Interviewer: A phenylalanine sits where a strand meets a helix on our target, a SpoIIAA-like protein from Gammaproteobacteria.

The target sequence is MLFPNLGQFSLTVSNNILEVYVTGAWDLAMANLLVDEMLPISEEFNNVHWAAIIDCRRWVLSTPESQVKVREGIARNIEKGLRRAAYVVDTNHIKHVQLERTNPQLTDSSPTLQAYERQYFSSYLEALKWLQSEGYTP

The starting minibinder is MRVDRLTAQEATLRRKDGAEERNVLALFRFDRRTGEVRFLYASSDVTVDDGDEVVLRDGRVVRVRLQ

This is the structural model for those sequences.
Amino acid sequence: MLFPNLGQFSLTVSNNILEVYVTGAWDLAMANLLVDEMLPISEEFNNVHWAAIIDCRRWVLSTPESQVKVREGIARNIEKGLRRAAYVVDTNHIKHVQLERTNPQLTDSSPTLQAYERQYFSSYLEALKWLQSEGYTP
Amino acid sequence: MRVDRLTAQEATLRRKDGAEERNVLALFRFDRRTGEVRFLYASSDVTVDDGDEVVLRDGRVVRVRLQ
Repeated sequence: MLFPNLGQFSLTVSNNILEVYVTGAWDLAMANLLVDEMLPISEEFNNVHWAAIIDCRRWVLSTPESQVKVREGIARNIEKGLRRAAYVVDTNHIKHVQLERTNPQLTDSSPTLQAYERQYFSSYLEALKWLQSEGYTP
Repeated sequence: MRVDRLTAQEATLRRKDGAEERNVLALFRFDRRTGEVRFLYASSDVTVDDGDEVVLRDGRVVRVRLQ
């Protein structure tokens, strides 16, 4: 069993980019708090398209129920205008699998979900450059 | 649009009577202009009273101001 790390998140909005920093190991309580706090932020964008840059390099893992909860929250954010998510990760394949489970699955679903795109980067700078190339600026 | 930094972390609640409760998941706002940190609320299973103190992981102490 790995030694548990205390979880944390930080949220900052600059212009049309939400910056998210996540650390440690997450359970459902942390996921609930994140989703609850994202609600007013998503409403403040007022259906104007926005992007997120998510730094997960200090994140360790999350429980399956946390993954489900955050996935539901991301789906709602997409309905409220989230269009691009740039994940900053180390090269840990397990982390990539968890992040994919934490995101809505692309199916024969709504056009809004089809307009959403996520990508993975090993550096914050490359993630930010991608968002800027897509029209989003801090 | 601009939102000051919102941070969630487990903190230590110091009650006015001297009691402490550790590992309290709480939300804080960091004011970008002043550097002020304000306690917003704790997770639903913990009661926090006006005048209690919350100690962040970095050692900073924030007094609870309800309303």

How do they meet?

Designer: All structures and binding changes here are computed, not measured in a lab. That phenylalanine is target Phe9, and the binder's first strand pairs with its strand through backbone hydrogen bonds. The binder's second and third strands face the helix carrying target Leu33 and Glu37.

Interviewer: What comes of mutating binder aspartate 4 to asparagine, alanine 8 to leucine and leucine 25 to histidine?

Designer: The variant ranks far worse than the start, with no reliable pose. Asp4 hardly reaches the target, but Ala8 lies against target Phe9 and Leu33, and Leu25 covers target Ala29, Met30 and Leu33. Crowding or added polarity could spoil this hydrophobic patch.

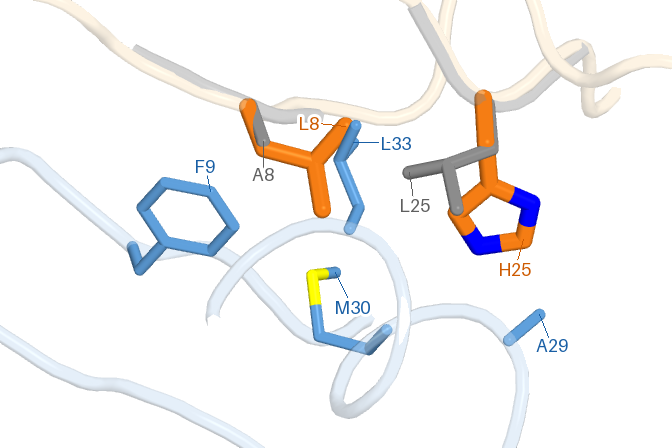
Alanine 8 to leucine and leucine 25 to histidine are overlaid on the earlier pose, old side chains gray and new orange, with target Phe9, Ala29, Met30 and Leu33 blue. Throughout, dashed lines are the polar contacts of just the one model drawn; the text counts only contacts that most of the models share.

Interviewer: And arginine 32 to valine, in a binder loop?

Designer: Predicted binding is greatly reduced, and the binder's placement becomes uncertain. Arg32 only grazes target Thr12 and Val13, so its contacts don't explain the loss.

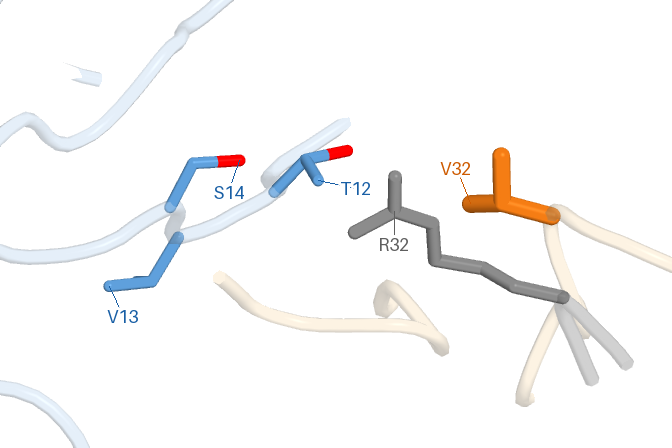
Arginine 32 to valine is overlaid on the earlier pose near target Thr12, Val13 and Ser14.

Interviewer: What about threonine 7 to isoleucine, leucine 25 to valine and leucine 27 to lysine?

Designer: That ranks far worse too, without a dependable pose. In the start, Thr7 hydrogen-bonds to target Ser10, Leu25 meets the helix, and Leu27 rests on target Phe9 and Glu37. Burying lysine's charge beside an aromatic ring may be costly, but no mutation is isolated.

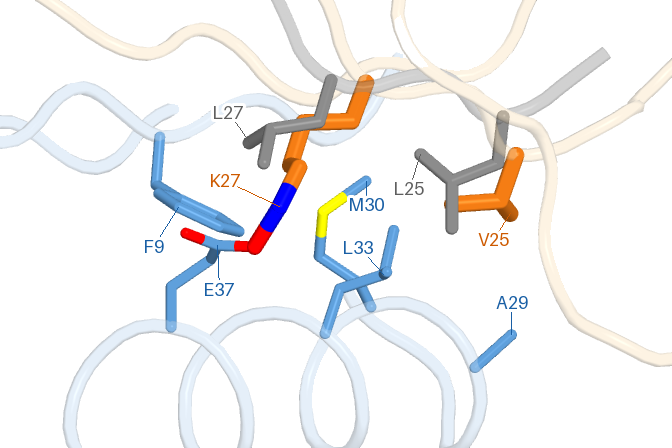
Leucine 25 to valine and leucine 27 to lysine appear with target Phe9, Met30, Leu33 and Glu37.

Interviewer: How does tyrosine 41 to arginine fare, on the third strand?

Designer: It ranks better and becomes the current lead. Tyrosine lies against target Leu33 and Glu37 and hydrogen-bonds to the latter, while arginine forms a salt bridge with that glutamate. Pairing the charges apparently outweighs the lost packing, including that of binder Gln9 on target Gln8.

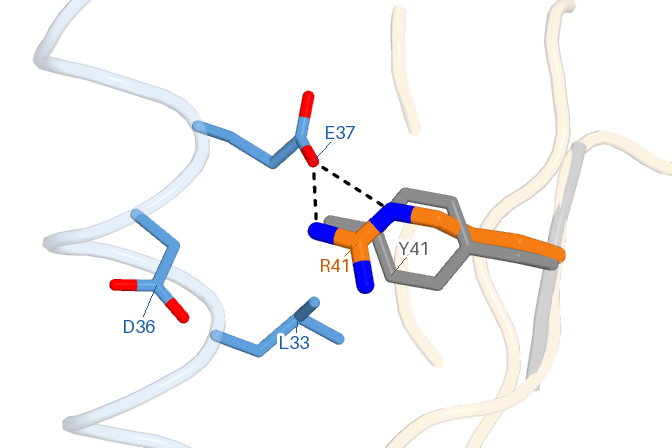
Tyrosine 41 to arginine is shown beside target Leu33, Asp36 and Glu37.

Interviewer: With Arg41 kept, what does leucine 6 to threonine do?

Designer: Predicted binding is reduced. This first-strand position keeps its backbone bond to target Leu11, and both Thr6 and binder Arg29 gain contact with target Glu37. However, binder Met1 and Val3 lose their backbone bonds to target Asn15 and Val13, suggesting that the pairing frays at that end.

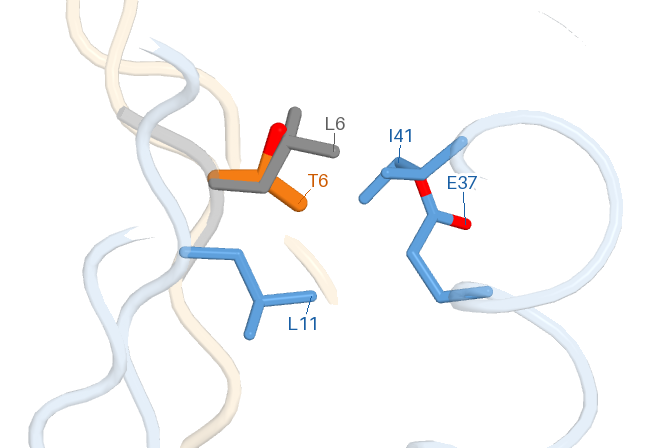
Leucine 6 to threonine appears with target Leu11, Glu37 and Ile41.

Interviewer: And alanine 8 to glycine, glutamine 9 to asparagine and leucine 25 to serine?

Designer: The variant is inferior by the score. Asn9 gains a hydrogen bond to target Gln8, but Gly8 keeps only its backbone bond to target Phe9, and Ser25 reaches target Ala29 without Met30 or Leu33. Thinner hydrophobic coverage is the likely cost.

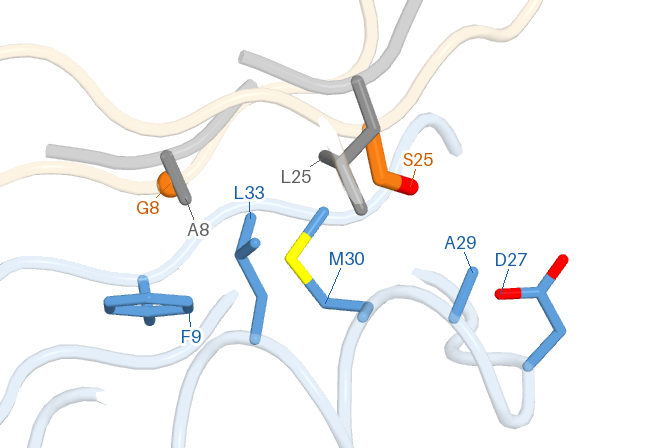
Alanine 8 to glycine and leucine 25 to serine are drawn with target Phe9, Ala29, Met30 and Leu33.

Interviewer: What happens with threonine 7 to aspartate, alanine 8 to histidine and arginine 57 to tyrosine?

Designer: It ranks far worse, and no trustworthy complex emerges. In the current lead, Thr7 hydrogen-bonds to target Ser10, and Arg57 to the backbone of target Gly7. Those bonds may suffer, and histidine may be too large for alanine's place.

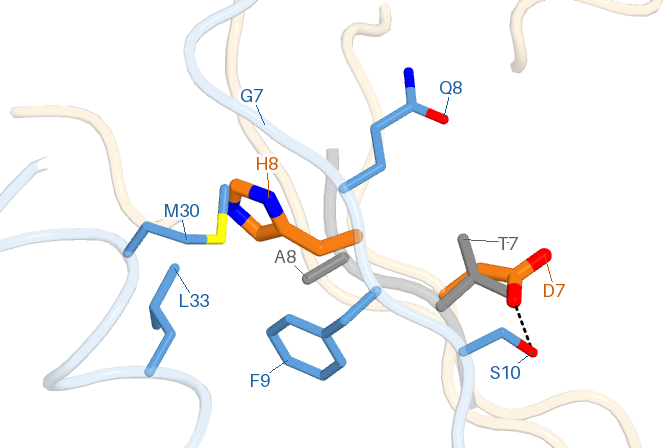
Alanine 8 to histidine and threonine 7 to aspartate appear with target Gln8, Phe9, Ser10 and Leu33.

Interviewer: How about arginine 5 to threonine, alanine 8 to valine and arginine 57 to proline?

Designer: Predicted binding is sharply reduced, leaving the pose unresolved. The current lead's Arg5 leans on target Ser10, and its Arg57 on target Leu6. Proline could distort the binder's loop, or branched valine could crowd target Phe9.

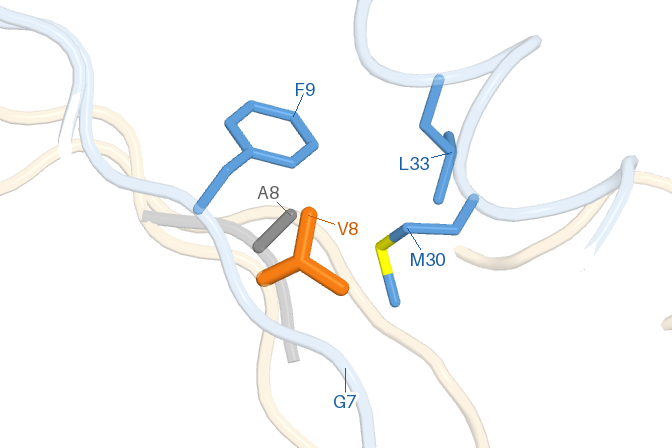
Alanine 8 to valine is shown among target Gly7, Phe9, Met30 and Leu33.

Interviewer: And methionine 1 to leucine, arginine 2 to lysine and alanine 8 to glutamate?

Designer: This ranks far worse, again with no reliable placement. Met1 normally nestles among target Val13, Ile41, Glu44 and Phe45, while Arg2 makes little contact. Leucine might fit there less well, and glutamate would bring both bulk and charge to target Phe9.

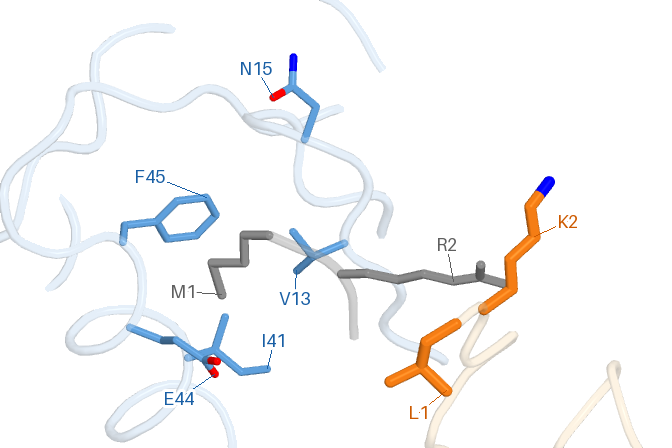
Methionine 1 to leucine and arginine 2 to lysine are overlaid on the earlier pose by target Val13, Asn15, Ile41 and Phe45.

Interviewer: What does alanine 8 to tyrosine do alone?

Designer: It is far inferior by the score, with no credible pose. Ala8's backbone bond holds it close to target Phe9, where there seems to be room for a methyl group and little more. That could also account for the earlier variants with larger residues here, though their other mutations may contribute.

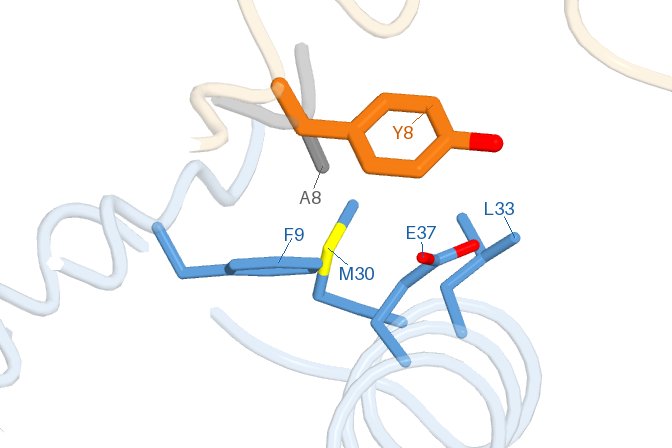
Alanine 8 to tyrosine appears with target Phe9, Met30, Leu33 and Glu37.

Interviewer: And arginine 57 to tryptophan?

Designer: Predicted binding is essentially unchanged, so the current lead keeps arginine. Tryptophan still lies against target Leu6 but gives up the hydrogen bond to target Gly7. Packing by a large side chain may be enough in this loop.

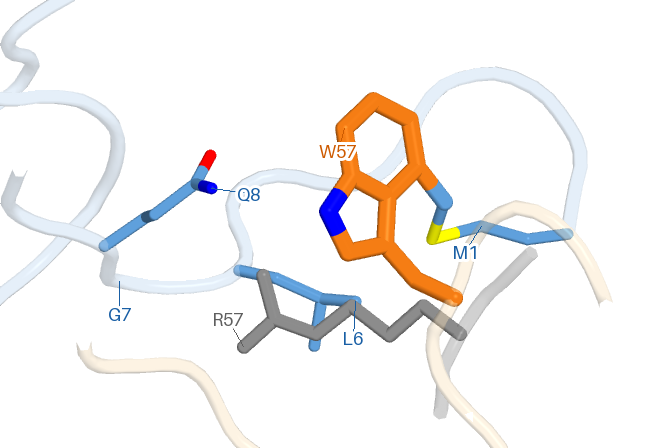
Arginine 57 to tryptophan is drawn near target Leu6, Gly7 and Gln8.

Interviewer: What about methionine 1 to arginine, valine 3 to arginine and leucine 6 to isoleucine?

Designer: Predicted binding is improved, and all three carry forward. Arg1 loses methionine's packing but keeps the backbone bond to target Asn15. Arg3 retains valine's contacts with target Val13 and adds a salt bridge to target Glu44. Ile6 reaches target Glu37, and the unmutated Arg2 pairs with target Glu19. Matching these acidic residues with positive charges plausibly helps, though the credit can't be divided.

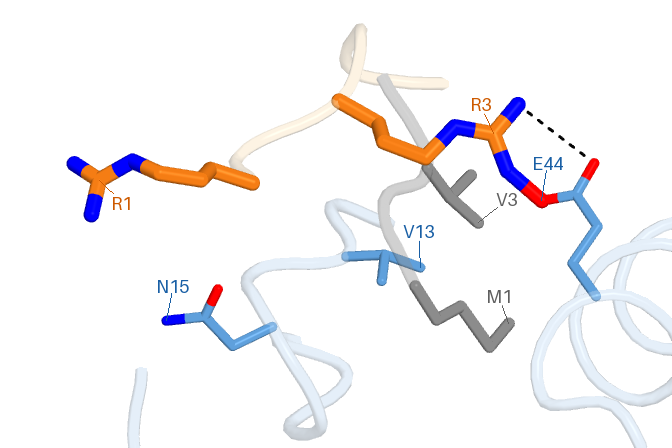
Methionine 1 to arginine and valine 3 to arginine appear by target Val13, Asn15 and Glu44, with the old binder overlaid on the new pose.

Interviewer: From there, how do leucine 25 to tyrosine, leucine 27 to isoleucine and arginine 57 to alanine fare?

Designer: Together they rank far worse. Tyr25 keeps the helix contacts and adds a hydrogen bond to target Asp27. But Ile27 trades target Phe9 for Leu33, and Ala57 scarcely reaches target Leu6 and Gln8 and loses the bond to Gly7. Either loss could outweigh the new bond.

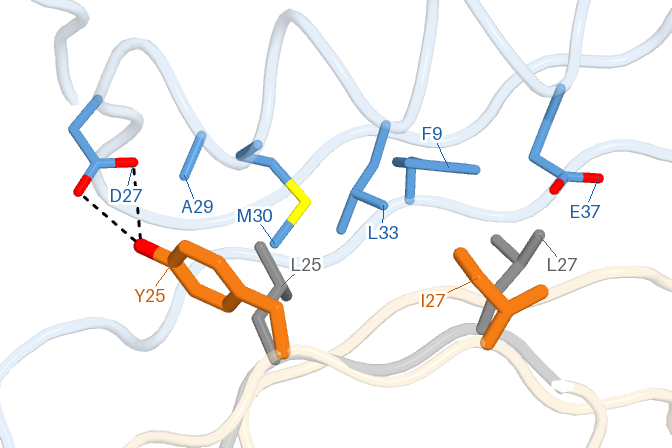
Leucine 25 to tyrosine and leucine 27 to isoleucine are shown with target Phe9, Asp27, Leu33 and Glu37.

Interviewer: And arginine 1 to methionine, arginine 2 to asparagine and threonine 7 to valine?

Designer: That variant is superior by the score and becomes the current lead. Met1 returns to target Val13, Ile41, Glu44 and Phe45, a largely hydrophobic cluster suited to its flexible, nonpolar chain. Asn2 gives up the salt bridge to target Glu19 but hydrogen-bonds to the backbone of target Asn15. Val7 settles against target Gln8 and Ser10, where threonine's contact has become marginal. Restoring Met1 while keeping Arg3 may combine their advantages.

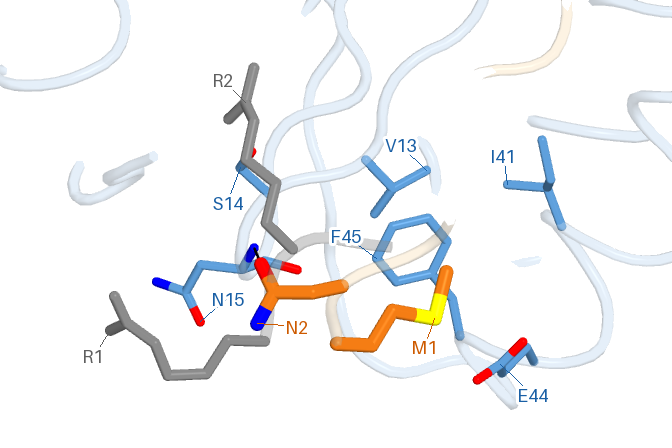
Arginine 1 to methionine and arginine 2 to asparagine appear by target Val13, Asn15, Ile41 and Phe45, with the old binder overlaid on the new pose.

Interviewer: What does isoleucine 6 to leucine do?

Designer: It ranks about the same, and Ile6 stays. Leucine keeps the backbone bond to target Leu11 and loses the contact with target Glu37, which therefore seems to matter little.

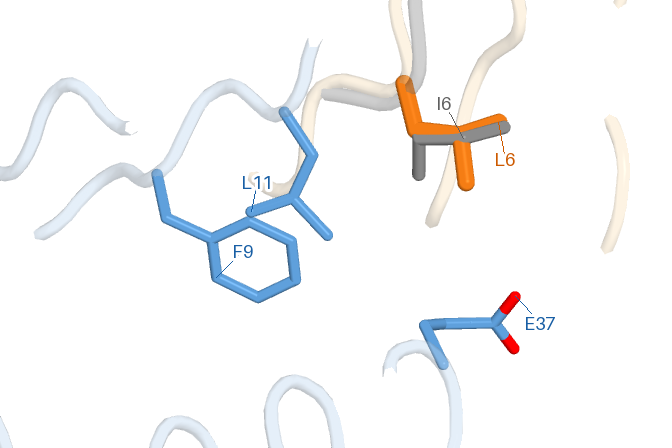
Isoleucine 6 to leucine is drawn with target Phe9, Leu11 and Glu37.

Interviewer: And isoleucine 6 to leucine together with valine 7 to alanine and leucine 27 to methionine?

Designer: Predicted binding is greatly reduced. Leu6 and Met27 keep their predecessors' partners, but Ala7 no longer reaches target Gln8. Binder Gln9 and Arg57 also lose their hydrogen bonds to target Gln8 and Gly7, respectively. Since Leu6 alone is tolerated, suspicion falls on the smaller Ala7, the more flexible Met27, or the combination.

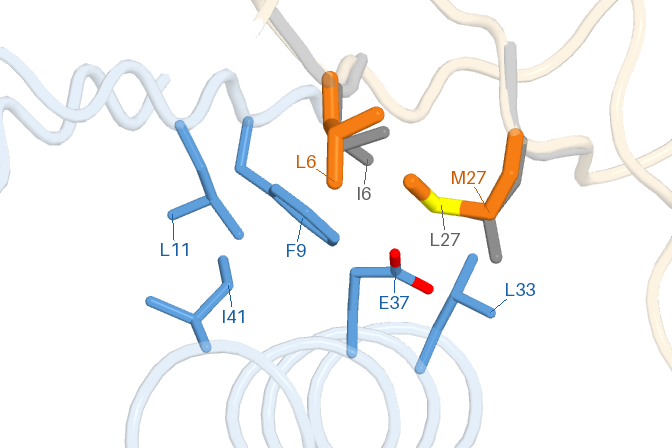
Isoleucine 6 to leucine and leucine 27 to methionine appear with target Phe9, Leu11, Leu33 and Glu37.

Interviewer: Which design ranks best overall?

Designer: The one carrying arginine 2 to asparagine, valine 3 to arginine, leucine 6 to isoleucine, threonine 7 to valine and tyrosine 41 to arginine. It ranks far better than the start, with a confidently predicted interface.

Its sequence is MNRDRIVAQEATLRRKDGAEERNVLALFRFDRRTGEVRFLRASSDVTVDDGDEVVLRDGRVVRVRLQ

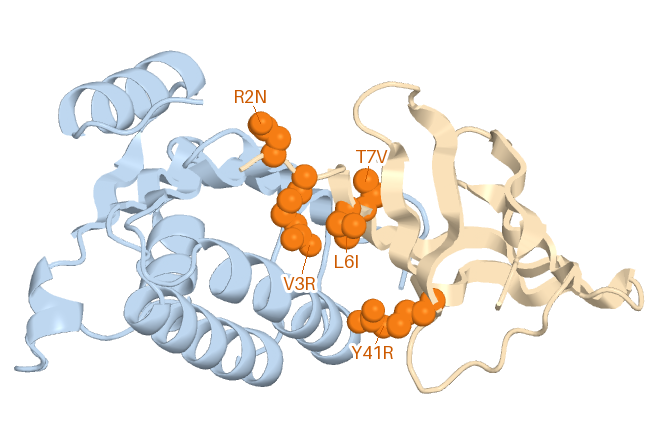
The whole complex shows the target in pale blue and the binder in pale orange, with side chains that differ from the start as orange spheres.

Interviewer: So what does this target want from a binder?

Designer: The predictions favor backbone pairing along the target from Phe9 to Asn15, through binder positions 8, 6, 3 and 1. Alanine suits position 8, leucine or isoleucine suits 6, and valine fits at 7. They also favor nonpolar cover, with Met1 by target Ile41 and Phe45, Leu25 on the helix, and Leu27 over target Phe9. Around that core, Arg41 and Arg3 pair with target Glu37 and Glu44, though only Arg41 shows its benefit in isolation. Position 57 accepts arginine or tryptophan against target Leu6.

The predictions argue against bulk at position 8, threonine at 6, and valine in place of Arg32, which hydrogen-bonds to the backbone of target Val13 in the best design. Less certainly, since those mutations come in groups, they disfavor replacing either leucine at 25 and 27, or trimming positions 7 and 57 to alanine.